The target is a DUF4376 domain-containing protein from Pasteurella multocida.

Target sequence: EKQAQLLENQQNEMWEKIKKKRYENGLGGVYIARVGKWFQTGEEEKTKYLGLDKVIDSLGEIDWKCYDNSFIKMDRTLLNEIFLAMVISENADHINAEKHRAEMLKSADPLNYDFSTGWSANYEE

Starting binder sequence: SDDELDEELEEIIEDIEEQIEFAQKFFEEFIREARESGDKSDEDIRALESEFEEQMRQAEEYLDYLRRELQ

The two are predicted to dock like this:
């Protein structure tokens, strides 16, 4: 009763940490192999991609700064590839978080569960 | 307790199933649009499909693992 409630509280605390890692991992960029470049996926950048989605067909292309500070011509094709990469990596991270949750729930010591593995790749400077 | 663990695993299974379904619907629409536009070669599309199918296969294997834990 008391022991079960304490364990459940620890499991909930760890689940919040796993969800935080999932969220933060989604801000670490996506790689587009066709052009060999990483693109930022911070919250500000995600907002810019959504805004660009509305106008890129009229603009045709614009100069865009990659994660490594180089510049590339952003066009409809590249923007769509970035959207796909974000959906796929975030979906993978959601699934990985649930995998960690399932294994963490089996642990006798949830607060020390190691959730460091399995996350989608991020840009390394 | 075992009952509480089983309930949590069922929720996790449902969450993973929803994520797979969402990813599949998004991927199917993306590929349909790519084929209609002609922006990507058949080889590029097949490579994307192969990578996506492998990702989904791994997710399904984990779902099977969780379902066995409930038995």

Every structure here is computed, and every effect on binding reflects a prediction model's assessment of the interface, with nothing measured.

The first design changes the binder's tyrosine 62 to arginine, and we'd expect much weaker binding than for the starting sequence, which remains the baseline. From the binder's second helix, Tyr62 rests against the target's Lys99 and hydrogen bonds to that residue's backbone and to Glu103. With arginine, the model cannot place the binder confidently. A positive charge might seem to suit Glu103, but a flexible chain is probably a poor replacement for a ring that both packs and positions a hydroxyl.

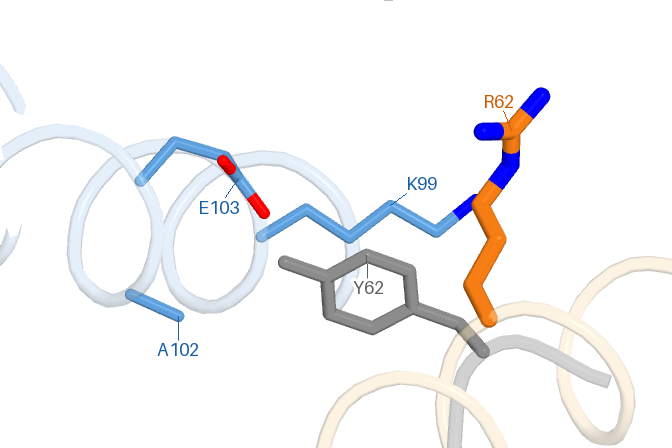
Tyrosine 62 to arginine, laid onto the earlier pose, with the old side chain gray, the new one orange and the target's Lys99, Ala102 and Glu103 blue. Only one of the repeated predictions is pictured each time, with dashes for its possible hydrogen bonds; the description keeps to bonds found in a majority of the models.

With phenylalanine 27 to tyrosine, in the first helix, the binder is predicted to bind far less tightly, and the baseline stands. Phe27 only grazes the target's Leu84, and the tyrosine version has no reliable pose. The added hydroxyl may bring bulk and polarity to a place with little room for them.

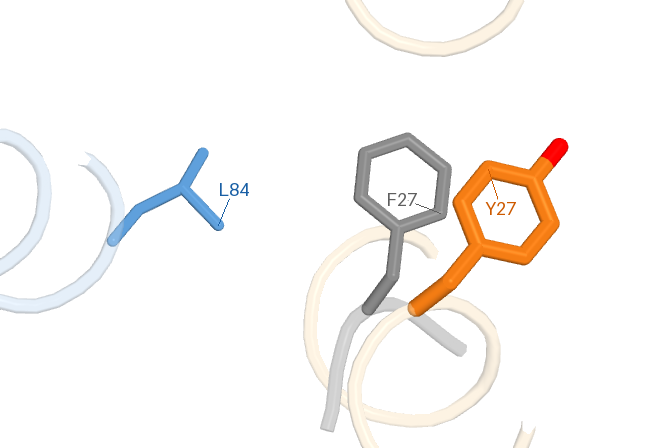
Phenylalanine 27 to tyrosine, laid onto the earlier pose, near the target's Leu84.

Per the model, leucine 9 to alanine probably lowers affinity sharply, so it is dropped. Leu9, early in the first helix, sits against the target's Ala102, and shortening it leaves the binder's placement uncertain. Alanine offers so little surface that its partner likely needs a longer nonpolar side chain to close the gap.

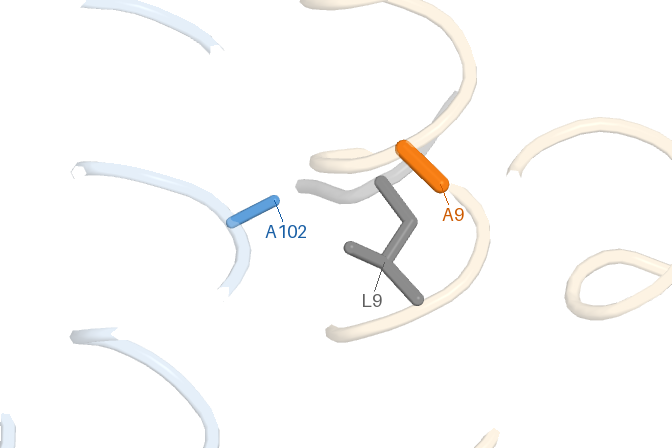
Leucine 9 to alanine, by the target's Ala102.

For the phenylalanine 27 to valine design, we'd expect much stronger binding than the baseline's. Valine settles against the target's Leu84, which the ring hardly reached. Nearby, the binder's Phe30 picks up the target's Phe83 and its Asp44 meets Arg34, though Asp44 also nears the like-charged Glu81. The binder's Lys40 moves away from the target's Arg34 and Glu81, and its Phe26 leaves Leu84. Taken with the tyrosine result, this suggests that a ring at 27 is too bulky for the binder to seat well. Val27 is carried forward in the new baseline.

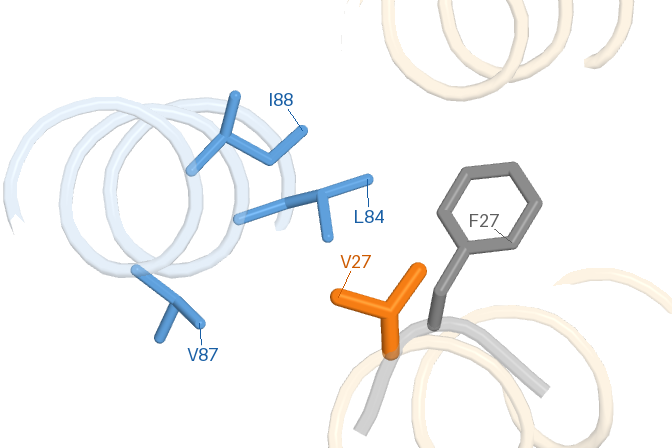
Phenylalanine 27 to valine, among the target's Leu84, Val87 and Ile88.

With aspartate 44 to tyrosine, the binder appears in the model to bind about as tightly, and the baseline is unchanged. Asp44, in the second helix, touches the target's Arg34 but lies near the negative Glu81. Tyrosine removes that repulsion and lies against both. The benefit may be offset elsewhere, as the binder's Phe30 loses the target's Phe83 and its Leu48 loses Ala85 and Ile88.

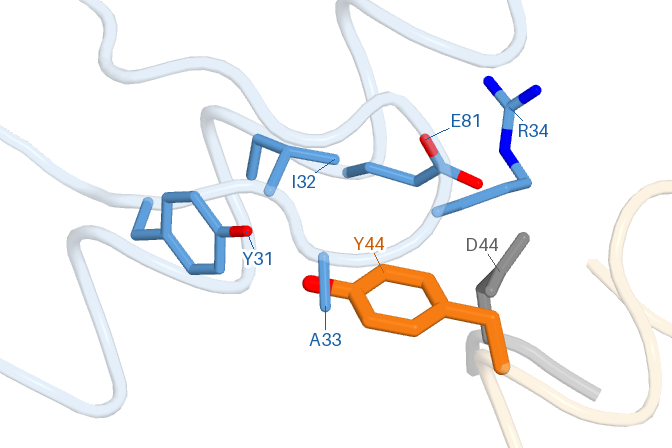
Aspartate 44 to tyrosine, near the target's Arg34 and Glu81.

The model indicates that tyrosine 62 to histidine probably reduces affinity greatly, and Tyr62 stays. In the baseline, tyrosine covers the target's Lys99, Ala102 and Glu103 and makes its hydrogen bonds to the Lys99 backbone and Glu103. The shorter histidine keeps only the packing on Lys99. The binder's Tyr65 takes up a hydrogen bond to Glu103, but its Leu66 slips off Ala102. As with arginine, the likely problem is losing tyrosine's combination of reach, flat surface and hydroxyl.

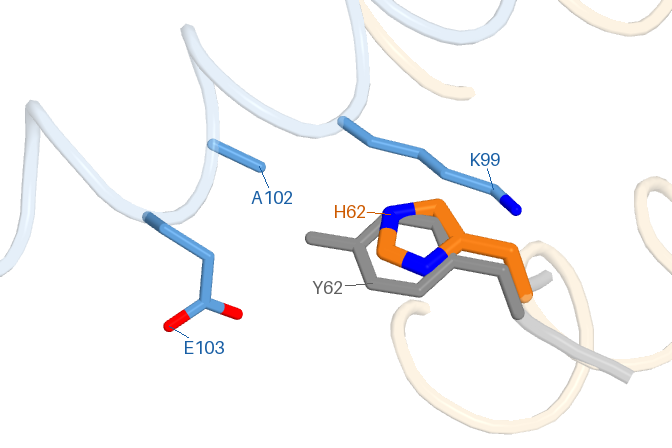
Tyrosine 62 to histidine, facing the target's Lys99, Ala102 and Glu103.

For aspartate 44 to asparagine, we'd expect binding on par with the baseline's, and the substitution is not kept. The neutral amide touches the target's Arg34 and Glu81 without the charge conflict. Since neither replacement makes a clear difference, aspartate's repulsion from Glu81 may be mild, or balanced by attraction to Arg34.

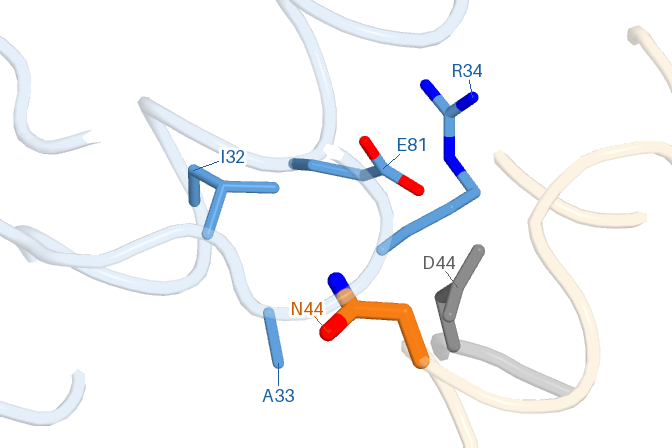
Aspartate 44 to asparagine, beside the target's Arg34 and Glu81.

With phenylalanine 30 to glutamate, the modelled binder appears to hold the target far less tightly, so the baseline stays. Phe30, late in the first helix, spans the target's Asn80, Phe83 and Leu84, whereas glutamate reaches only Leu84. The binder's Gln19 also loses its hydrogen bond to the target's Asn91, as does its Gln55 to the Ile88 backbone. A carboxylate is costly to shield from water and probably cannot stand in for a broad ring on this largely nonpolar patch.

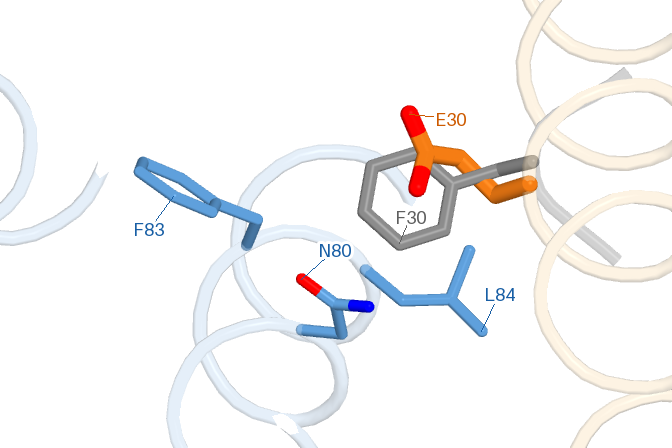
Phenylalanine 30 to glutamate, against the target's Asn80, Phe83 and Leu84.

Per the model, leucine 5 to aspartate probably lowers affinity, and it is set aside. Near the binder's N-terminus, Leu5 lies against the target's Leu105 and Lys106. Aspartate makes no lasting contact, despite the lysine's opposite charge, and the binder's Leu9 and Leu66 both lose the target's Ala102. Leu5 seems to help hold this end of both helices in place through nonpolar packing.

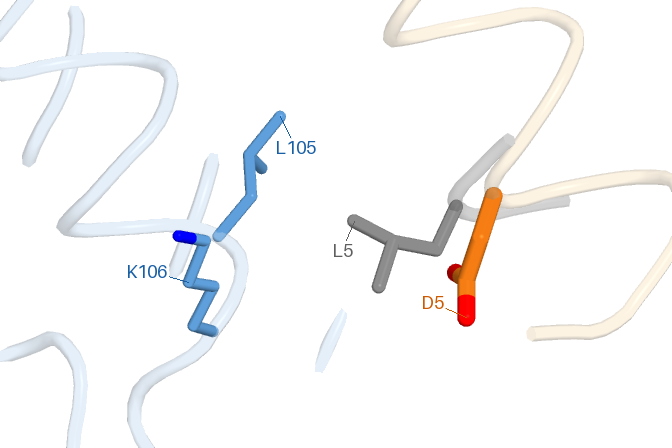
Leucine 5 to aspartate, near the target's Leu105 and Lys106.

For the alanine 59 to methionine design, we'd expect binding far weaker than the baseline's, so alanine remains. Ala59, midway along the second helix, touches the target's Ile95. Methionine keeps that contact and adds Asn91, and a salt bridge appears between the binder's Glu8 and the target's Arg101. Farther away, however, the binder's Phe30 and Asp44 lose the target's Phe83 and Arg34. The longer side chain may wedge into a close fit and shift the binder, so added contacts need not mean a better interface.

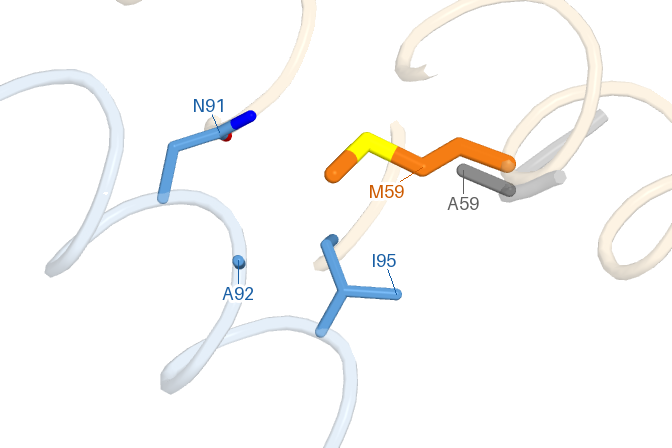
Alanine 59 to methionine, by the target's Asn91, Ala92 and Ile95.

With methionine 56 to phenylalanine, predicted binding is much weaker, and the baseline holds. Met56, a turn away from Ala59, just brushes the target's Asn91 and Ile95. Phenylalanine has no persistent target contact, and the binder's Leu48 loses the target's Ala85. These small changes do not explain so large an effect, though a rigid ring might disturb the packing between the binder's own helices.

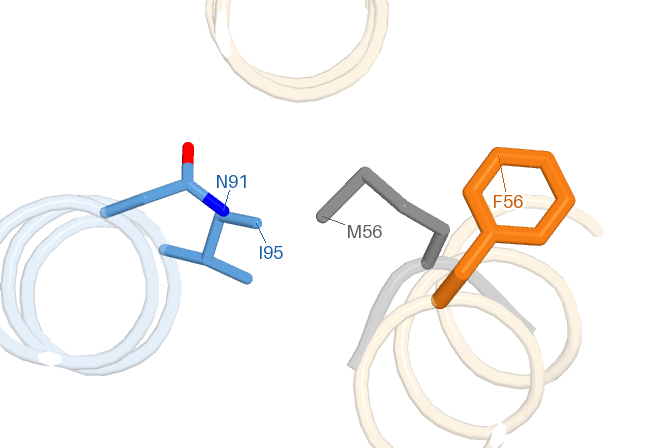
Methionine 56 to phenylalanine, near the target's Asn91 and Ile95.

According to the model, lysine 40 to leucine probably boosts affinity. Lys40, in the loop joining the helices, has no stable target contact in the baseline. Leucine nestles against the target's Arg34, Thr77 and Glu81. These are polar residues, but their carbon portions offer surface that a neutral, nonpolar side chain can plausibly cover without repelling either charge. The binder's Phe26 regains the target's Leu84, its Phe30 trades Phe83 for Glu81, and its Asp44 no longer crowds Glu81. Leu40 joins Val27 in the baseline.

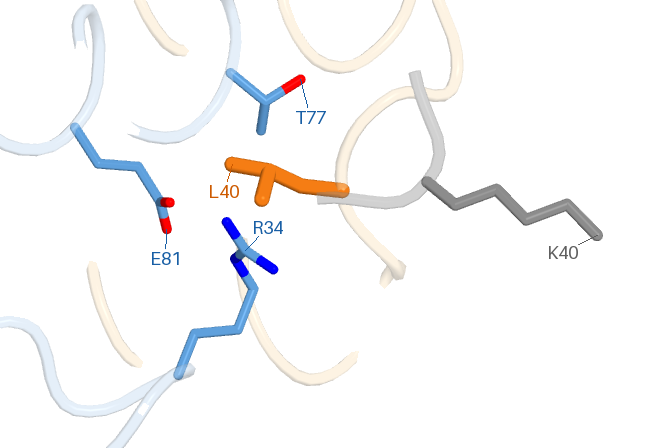
Lysine 40 to leucine, among the target's Arg34, Thr77 and Glu81.

For isoleucine 16 to histidine, we'd expect much weaker binding than this baseline's, and isoleucine stays. Ile16, in the middle of the first helix, packs against the target's Ile95 and Glu98. Histidine retains only Ile95, while the binder's Gln19 loses that same residue and its Leu5 loses the target's Lys106. A flat, polar ring likely fills this spot less well than a branched hydrocarbon.

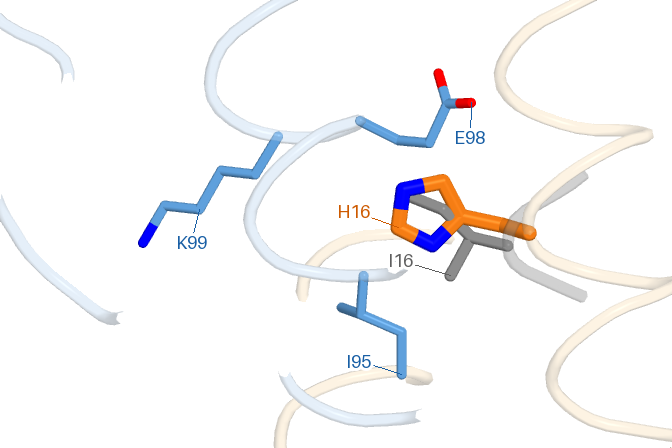
Isoleucine 16 to histidine, facing the target's Ile95, Glu98 and Lys99.

With aspartate 39 to histidine, the binder is predicted to bind about as tightly, and the substitution is not adopted. Asp39, in the loop, touches the target's Thr77. Histidine instead leans on the target's Arg76 and forms a backbone hydrogen bond with Thr77. Elsewhere, the binder's Val27 and Ile31 replace Phe26 on the target's Leu84, and its Ile16 loses Ile95. The gains and losses seem to cancel.

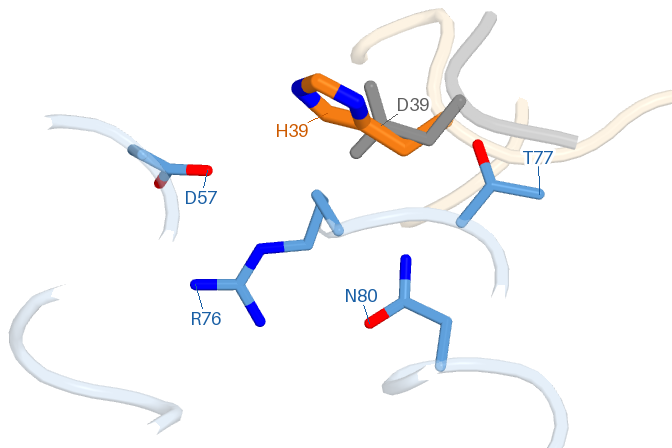
Aspartate 39 to histidine, with the old binder laid onto the new pose, near the target's Arg76, Thr77 and Asn80.

Per the model, aspartate 15 to asparagine probably leaves affinity about the same, so the baseline keeps aspartate. Asp15, in the first helix, hydrogen bonds to the target's His94 but sits against the like-charged Glu98. Asparagine removes the repulsion and bonds to Glu98 instead of His94, while the binder's Gln55 loses its bond to the target's Ile88 backbone. This looks like a roughly even exchange.

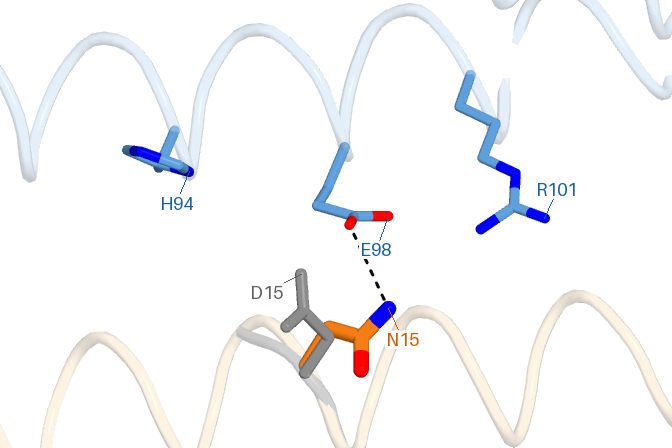
Aspartate 15 to asparagine, by the target's His94, Glu98 and Arg101.

For the aspartate 6 to isoleucine design, we'd expect binding comparable to the baseline's, which is retained. Neither side chain engages the target from this spot early in the first helix. The binder's Val27 and Phe52 gain packing on the target's Ile88, and its Gln55 loses the backbone bond there. Added hydrophobicity apparently does little where it has no partner.

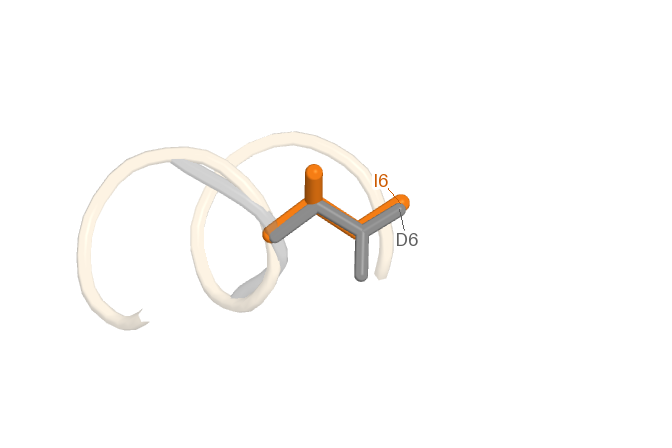
Aspartate 6 to isoleucine, with no target residue close enough to draw.

With aspartate 39 to glutamate, the binder appears, as modelled, to bind just as tightly, and Asp39 remains. The longer side chain turns simple contact with the target's Thr77 into a hydrogen bond. A bond at this edge probably competes with water and adds little, consistent with the position's tolerance of histidine.

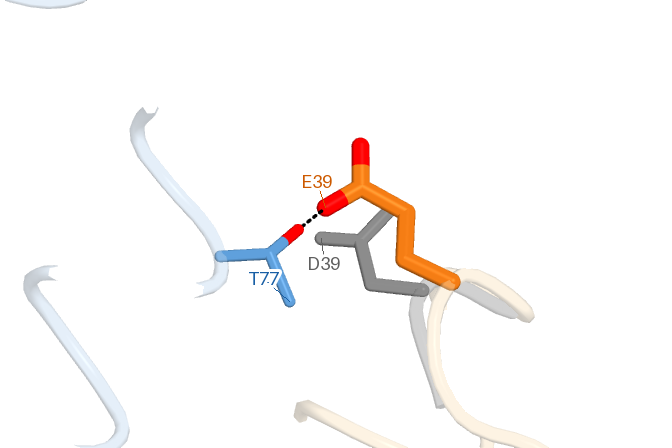
Aspartate 39 to glutamate, next to the target's Thr77.

The best design overall carries phenylalanine 27 to valine and lysine 40 to leucine. Its interface is confidently modelled, and its predicted binding is far stronger than that of the starting sequence.

Final binder sequence: SDDELDEELEEIIEDIEEQIEFAQKFVEEFIREARESGDLSDEDIRALESEFEEQMRQAEEYLDYLRRELQ

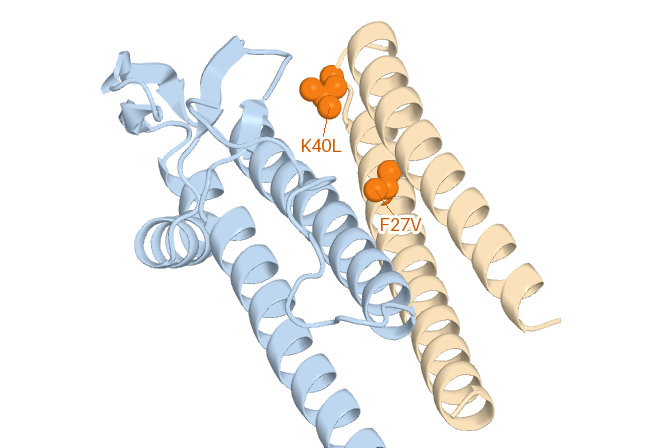
The final complex, with the target pale blue, the binder pale orange and the side chains that differ from the start as orange spheres.

The predictions favor a binder that covers the target's helical surface from Thr77 to Lys106 with closely fitted, mostly nonpolar side chains. On the binder, that means leucines at 5 and 9 for the target's Leu105 and Ala102, isoleucine at 16 for Ile95 and Glu98, phenylalanine at 30 for Asn80 and Leu84, and leucine at 40 for Arg34, Thr77 and Glu81. Position 62 favors tyrosine, which both packs and hydrogen bonds at the target's Lys99 and Glu103. The binder's Gln19 and Gln55 also bond to the target's Asn91, and its Tyr65 and Glu69 engage Lys106, though these go untested.

Size matters too. The predictions favor alanine at binder position 59 and valine at 27, where compactness may count for more than direct contact, since Val27 has no steady target partner in the final model. They argue against rings at 27 and 56, methionine at 59, a shortened side chain at 9, and charged or polar replacements at 5, 16 and 30. Positions 6, 15, 39 and 44 tolerate the substitutions tried, and neither removing a like-charge pairing nor adding a peripheral hydrogen bond is enough there to improve predicted binding.